Substitutions in a minibinder against a bacterial 2'-5' RNA ligase family protein

The target is a bacterial 2'-5' RNA ligase family protein, with the sequence: MKPKNITVLVMPVSVFPALQAFREAEMIKPTRILGPHVSILGPLAPGDVTESVIARLAEAVRPHRPICAVLPQFCVFPDVPVLYLSVYPVAPFEALREVALRVISDHQPTFEAPVFHLSLGLGFELRELPELMCRAHSQLDSLLPLETTLGELLLADRIDGVWHVRETFPLGQ

The starting design is a 67-residue minibinder: MKEYLKPFDIQSMTEKEFETLDEILKESKKYSDEERKEIIKNLKEAVKEFRKKFPNGKFIIVVKKKK

Here is the predicted structure of the unmutated complex.
Amino acid sequence: MKPKNITVLVMPVSVFPALQAFREAEMIKPTRILGPHVSILGPLAPGDVTESVIARLAEAVRPHRPICAVLPQFCVFPDVPVLYLSVYPVAPFEALREVALRVISDHQPTFEAPVFHLSLGLGFELRELPELMCRAHSQLDSLLPLETTLGELLLADRIDGVWHVRETFPLGQ
Amino acid sequence: MKEYLKPFDIQSMTEKEFETLDEILKESKKYSDEERKEIIKNLKEAVKEFRKKFPNGKFIIVVKKKK
């Protein structure tokens, strides 16, 4: 089955070797290629993010400071399923999402409150969760609570199953 | 609007919380009734083993409210 072409706006998280090694083992191939990140907005159609939108987005995010974040605990959405780290505080991420929505849409978009997160495991079956929990605790628990500063957004396209970073937007200082 | 129940903590999950998880899986239609019941049974056993092995381990299951 050929994957749909999409664009996402994400904030990369500094690479911790154990974190990325875990993700490489526990996430399906296409989704792990971006490295650890927190998603801000997506999926979008790649054509909806034009050069004009990119210029406006760069200007709109510049006043925002880097986010000092804490990722304190393992969480699971059981219906996907996905294993992830929660991320706090939420408000700076919501603010960047609102900025992005305003720039990409010229009018009020359909609002949906996201749960911001850093994915660790995807493509597993829920019956595998018990063993996955043990691996996550054994390999990663000593890193928690994870503290990191997120200082940029990436605009990334998945075209025919391959990820490409189209643009990087540093936050202001 | 808050769309999620109070998180289910692996260290203290109750029978009612496992029943709620079972209902979510049923609504997903991903599993036959036999598969779903086996998954819940095995998860209950595995949670007991996890608690013994990692008494301070923290995992949260995040569940959407039913409509």
């Amino acid at each position: 089955m050929k994957p749909k072409n999409i664009t996402v706006l994400v904030m990369p998280v500094s690479v911790f070797p154990a974190l990325q090694a875990f993700r490489e083992a526990e996430m399906i191939k296409p989704t792990r290629i971006l490295g650890p990140h927190v998603s801000i907005l997506g999926p979008l159609a790649p054509g909806d993010v034009t050069e004009s939108v990119i210029a406006r987005l760069a200007e709109a995010v510049r006043p925002h400071r880097p986010i000092c974040a804490v990722l304190p605990q393992f969480c699971v959405f059981p219906d996907v399923p996905v294993l992830y780290l929660s991320v706090y505080p939420v408000a700076p991420f919501e603010a960047l999402r609102e900025v992005a929505l305003r720039v990409i849409s010229d009018h009020q978009p359909t609002f949906e409150a996201p749960v911001f997160h850093l994915s660790l495991g995807l493509g597993f079956e829920l019956r595998e969760l018990p063993e996955l929990m043990c691996r996550a605790h054994s390999q990663l628990d000593s890193l928690l609570p994870l503290e990191t500063t997120l200082g940029e957004l990436l605009l990334a396209d998945r075209i025919d199953g391959v990820w490409h970073v189209r643009e990087t937007f540093p936050l202001g200082q | 609007m808050k769309e999620y129940l109070k998180p289910f903590d692996i260290q203290s999950m109750t029978e009612k919380e496992f029943e709620t998880l079972d209902e979510i899986l049923k609504e997903s239609k991903k599993y036959s009734d036999e598969e779903r019941k086996e998954i819940i049974k095995n998860l209950k056993e595995a949670v007991k083993e996890f608690r013994k092995k990692f008494p301070n381990g923290k995992f949260i299951i995040v569940v959407k409210k039913k409509k």

All structures and effects on binding described here are computed, and none has been tested by experiment.

The first variant, F59I, is predicted to impair binding. In the starting design, F59 reaches from a binder loop to target residues F74, L83, M133 and A136, a hydrophobic patch spanning strands and a helix. Isoleucine keeps F74 and M133 but loses L83 and A136, and binder Y4 loses target F77. The smaller, branched side chain probably fills the patch less completely than the ring does. F59 stays.

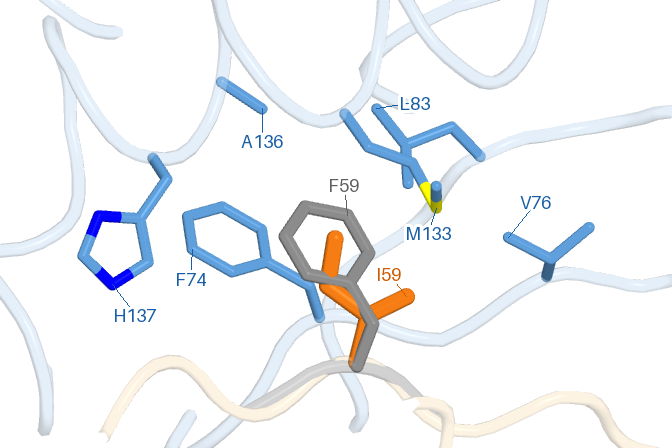
F59I near target F74, L83, M133 and A136, with the old side chain gray, the new one orange and target residues blue. Throughout, dashed lines are the polar contacts of just the one model drawn; some don't hold up in repeat predictions, and the text doesn't count them.

With F59W+V63G, predicted affinity falls sharply. Tryptophan touches the same target residues as phenylalanine, and position 63, in the binder's second strand, only grazes target P78 before and after. Binder L43 does lose target P130. The larger ring may crowd the patch, or glycine may loosen the strand, but the pair cannot be separated and neither is kept.

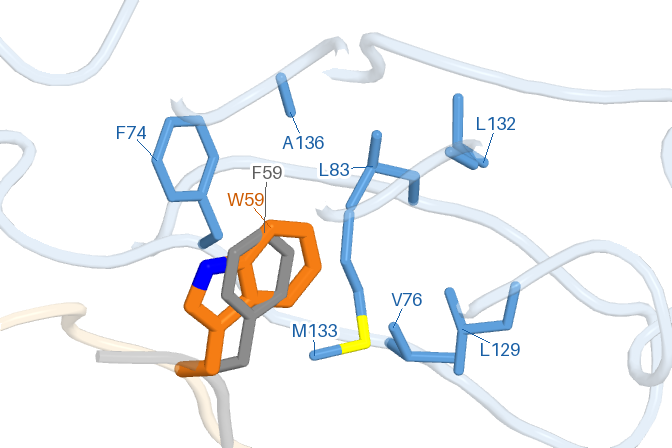
F59W among target F74, V76, L83, M133 and A136.

L5Y+D9E is computed to be favorable. Both positions lie in the binder's first strand, and neither had a steady target contact. E9 still has none, but Y5 now rests against target F77 and V115, taking over from binder Y4. Elsewhere, binder K30 gains a salt bridge to target D79 and binder N42 meets target L126 and R127, while binder I10 leaves target M133. An aromatic ring plausibly suits the F77 and V115 surface, though neither substitution is tested alone. Both enter the working design.

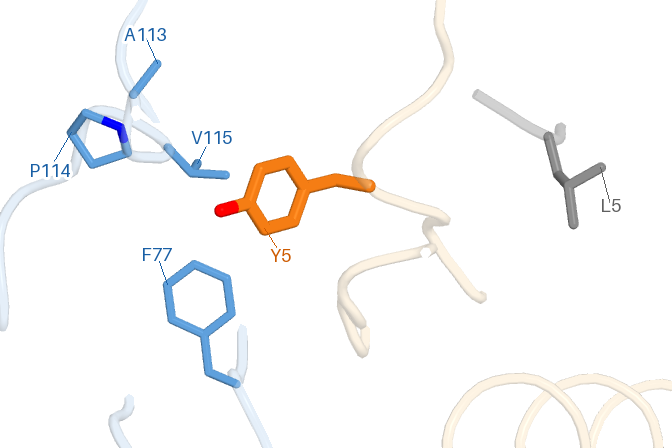
L5Y beside target F77 and V115, with the old binder overlaid on the new pose.

A46V is predicted to impair binding severely. A46, in the binder's second helix, lies against target L129 and P130. Valine keeps these and adds L126, yet other contacts disappear: binder Y5 with target F77, binder I39 with target L126, and binder N42 with target R127. The helices probably sit too close here for a branched side chain, which is also less suited to a helix than alanine. A46 is retained.

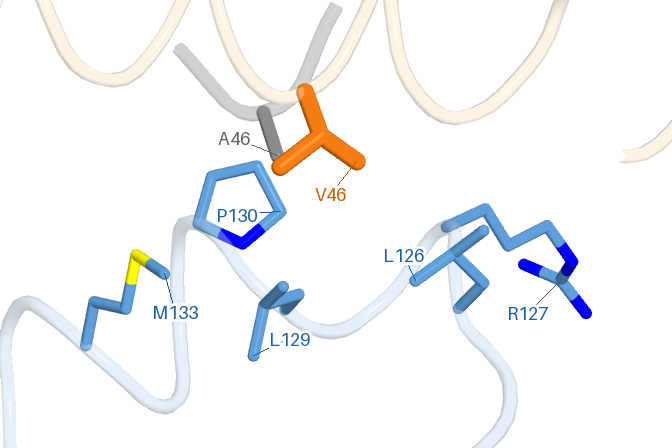
A46V facing target L126, L129 and P130.

Predicted affinity falls for N42Q+K53I. Both positions are in the second helix and keep their partners, target L126 and R127 for position 42 and target C134 for position 53. The contacts do not explain the decline or show which substitution causes it, and both are dropped.

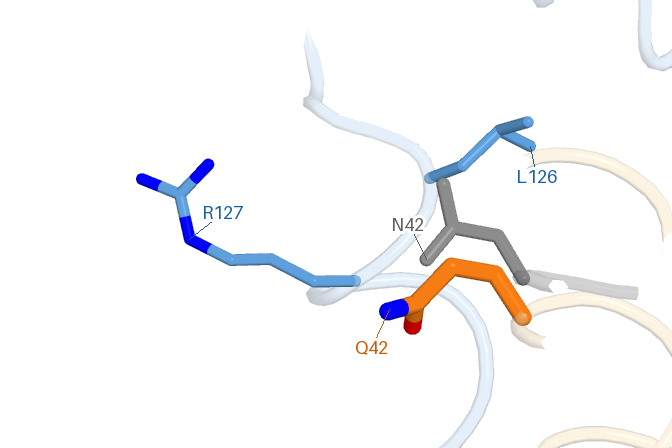
N42Q next to target L126 and R127.

F54K is computed to be strongly unfavorable. F54, in the loop after the second helix, covers target C134 and H137. Lysine reaches only H137, and the salt bridge from binder K30 to target D79 is also lost. A flexible, charged chain seems a poor replacement for a flat ring on this part of the target helix, so F54 remains.

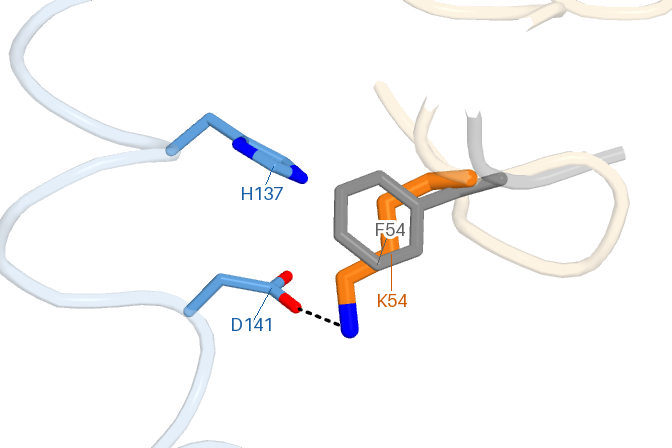
F54K near target H137 and D141, with the old binder overlaid on the new pose.

N42W+F59L brings a large fall in predicted affinity. Tryptophan at 42 still meets target L126 and R127. F59 touches target F74, V76, L83 and M133 in the working design, whereas leucine holds only V76 and M133. Binder L43 also loses target P78, and binder V62 loses target C75. The reduced reach at 59 echoes F59I, although the bulk of W42 may contribute. Neither is carried forward.

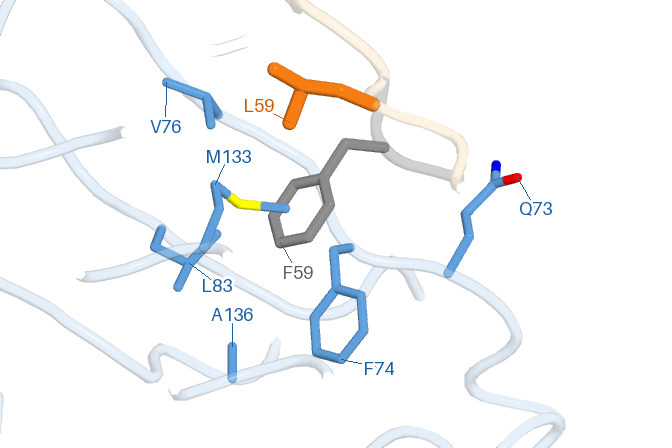
F59L among target F74, V76, L83 and M133.

I61E is predicted to impair binding greatly. I61 lies against target P78 from the second strand, between binder I60 and V62, whose backbones hydrogen-bond to the target's strand. With glutamate, the complex has no reliable modelled arrangement, so new contacts cannot be described. A charge is probably costly in this nonpolar setting, and it may also disturb the binder's fold. I61 stays.

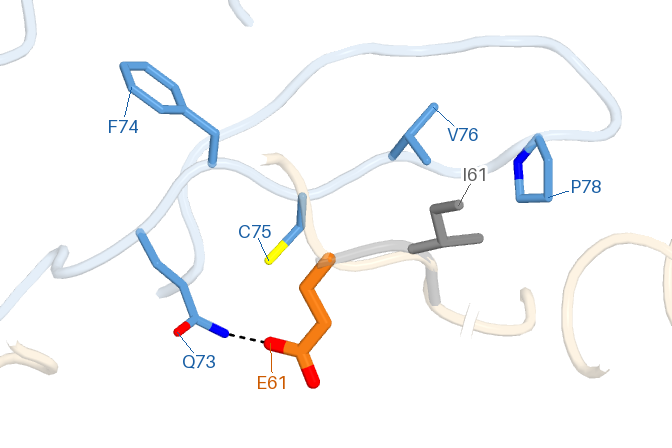
I61E with target F74, C75, V76 and P78.

With N42I, predicted affinity rises. The partners are still target L126 and R127, while target V76 exchanges its contact with binder F59 for one with binder I61. Isoleucine likely matches the leucine and the aliphatic stem of the arginine better than a polar amide does. The earlier glutamine and tryptophan variants are compatible with a preference for a moderately sized hydrophobe, though each carried a second substitution. I42 joins the working design.

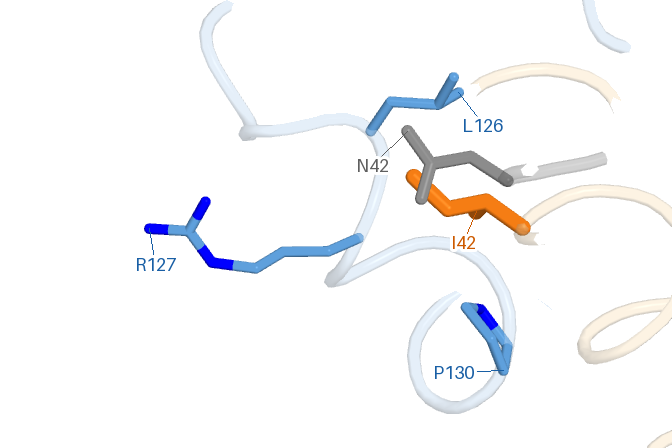
N42I beside target L126, R127 and P130.

L21I+V62T leaves predicted affinity essentially unchanged. Position 21, in the first helix, has no lasting target contact with either side chain. At 62, threonine preserves the backbone hydrogen bond to target V76 and the contact with F77, giving up C75 and forming a hydrogen bond to Y84. The polar gain may simply offset the nonpolar loss. The working design stays as it is.

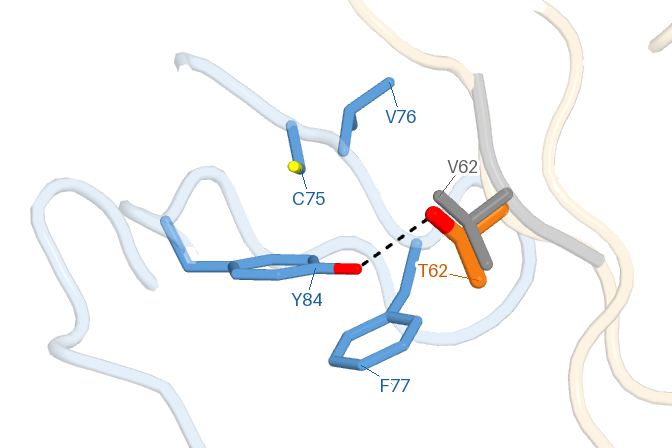
V62T among target C75, V76, F77 and Y84.

V62T+K64P is computed to be unfavorable. T62 makes the same trade of target C75 for Y84, and position 64, further along the strand, has no steady contact as lysine or proline. Binder F59 gains target L129 but loses F74, binder Y5 loses target F77, and binder L43 loses target P78. Proline restricts the backbone and might unsettle the strand next to T62, but this variant alone cannot assign the cause. Both are set aside.

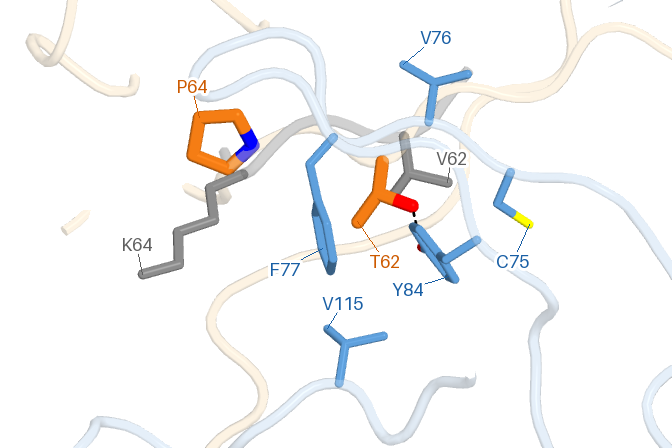
V62T and K64P near target C75, V76, F77 and Y84.

For G57R+I60F, predicted affinity falls steeply. G57, in the loop before the second strand, only brushes target H137, while arginine lies against H137 and D141 and forms a salt bridge with D141. F60 keeps the isoleucine's contacts with target Q73 and C75 and its backbone hydrogen bonds to F74 and V76. Binder F59 regains target V76, but binder F50 loses target C134 and H137. The salt bridge may come at the expense of that aromatic packing, or the loop may need glycine's flexibility, and an effect of F60 cannot be excluded. Neither is adopted.

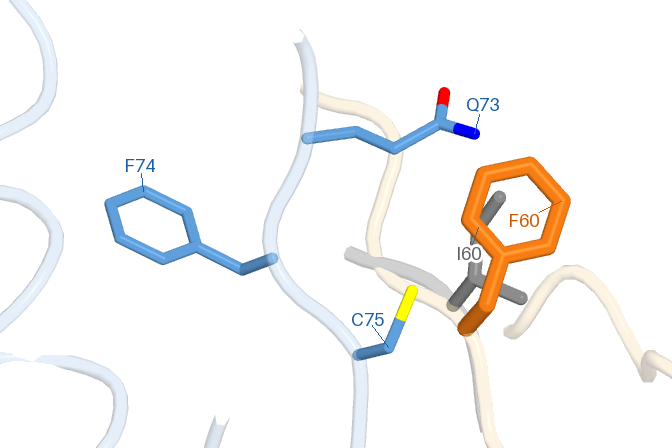
I60F beside target Q73, F74 and C75.

I39M+G57S is also predicted to impair binding severely. In the second helix, methionine at 39 adds target R127 to the existing L126 contact, and S57 hydrogen-bonds to target H137. The binder shifts on the target, bringing its first-helix residues L21, I24 and L25 against target P78, D79 and L126, respectively. Binder Y5 leaves target F77 and V115, and the K30 salt bridge to target D79 breaks. Both variants that replace G57 fare badly, suggesting that the loop needs glycine, but neither isolates it. I39 and G57 remain.

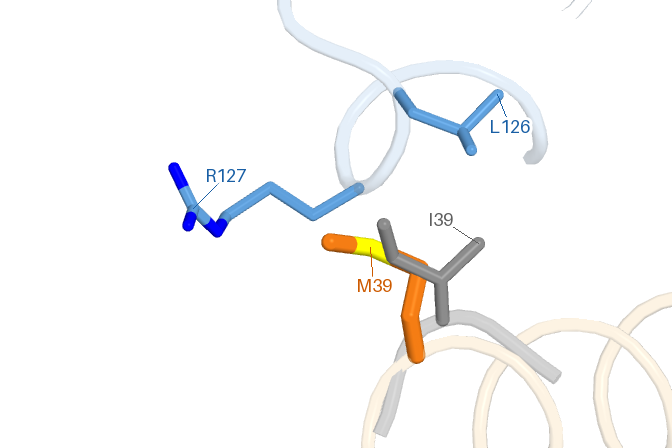
I39M near target L126 and R127, with the old binder overlaid on the new pose.

E49L is computed to be about neutral. E49, in the second helix, has only marginal contact with target P130 and C134, while leucine settles against both and against E131. The position probably lies at the exposed rim, where extra nonpolar contact earns little. E49 is kept.

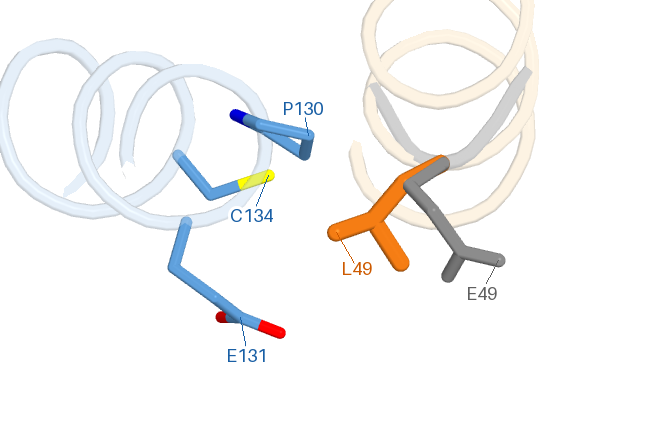
E49L facing target P130, E131 and C134.

Predicted affinity holds level with K67V. The binder's last residue makes no steady target contact in either form, which fits the lack of effect. Binder Y31 gains a hydrogen bond to target D79 and binder K64 touches target F77, without evident benefit. The substitution is not taken up.

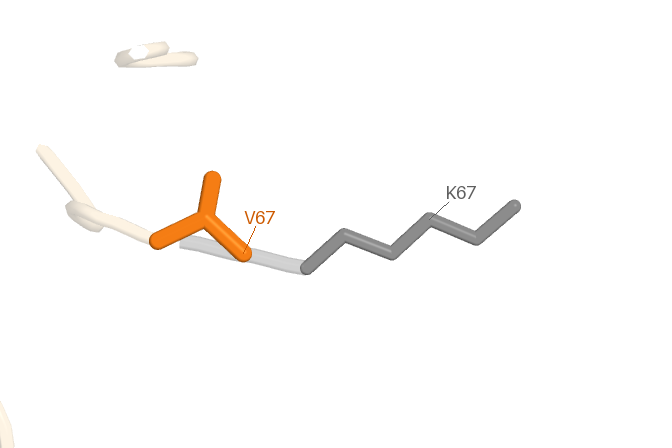
K67V with the old binder overlaid on the new pose and no target residue close enough to draw.

K64P on its own has no appreciable effect on predicted binding. Lysine has no steady partner and proline just grazes target D79, while target V76 passes from binder I61 to binder F59. Proline alone therefore does not account for the decline with V62T+K64P. Since V62T was also tolerated alongside L21I, that decline may arise from the combination. K64 stays.

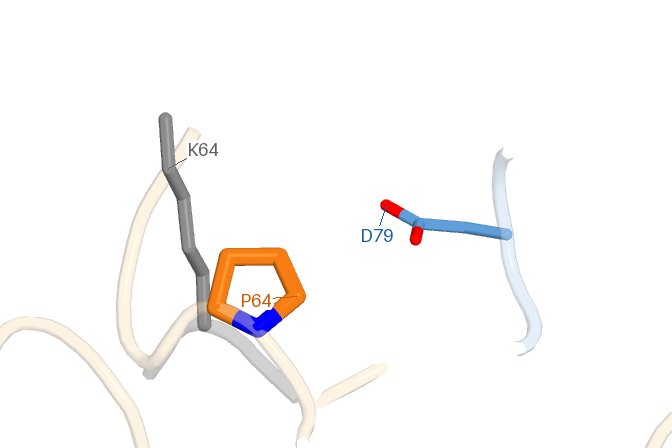
K64P near target D79.

The best design overall carries L5Y+D9E+N42I. Its predicted binding is much stronger than that of the starting design, and its interface is modelled with confidence. Its sequence is: MKEYYKPFEIQSMTEKEFETLDEILKESKKYSDEERKEIIKILKEAVKEFRKKFPNGKFIIVVKKKK

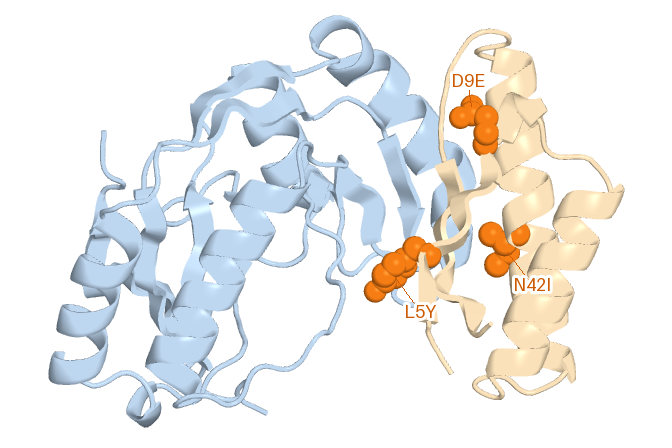
The final complex, with the target pale blue, the binder pale orange and side chains that differ from the start as orange spheres.

The predictions favor a binder that pairs a strand with the target's strand while laying a helix along target L126 to H137. In the strand, binder I60 and V62 supply backbone hydrogen bonds to target F74 and V76, and position 61 calls for a nonpolar side chain against V76 and P78. Phenylalanine is the preferred residue at 59, between target F74, L83 and M133. Along the helix, the favored pattern is isoleucine at 42 against target L126 and R127, a small alanine at 46 against L129 and P130, and aromatic rings at 50 and 54 over C134 and H137. Binder Y5 on target F77 and V115, and the salt bridge from binder K30 to target D79, accompany the better designs, though their separate contributions are unknown.

The computed results argue against charge at 54 or 61, branching at 46 and a smaller aliphatic residue at 59. More tentatively, they discourage tryptophan at 42 or 59, replacing G57, and combining T62 with P64. Single substitutions at 49, 64 and 67 make little predicted difference, and a new hydrogen bond or salt bridge appears to be worth little when established packing is lost with it.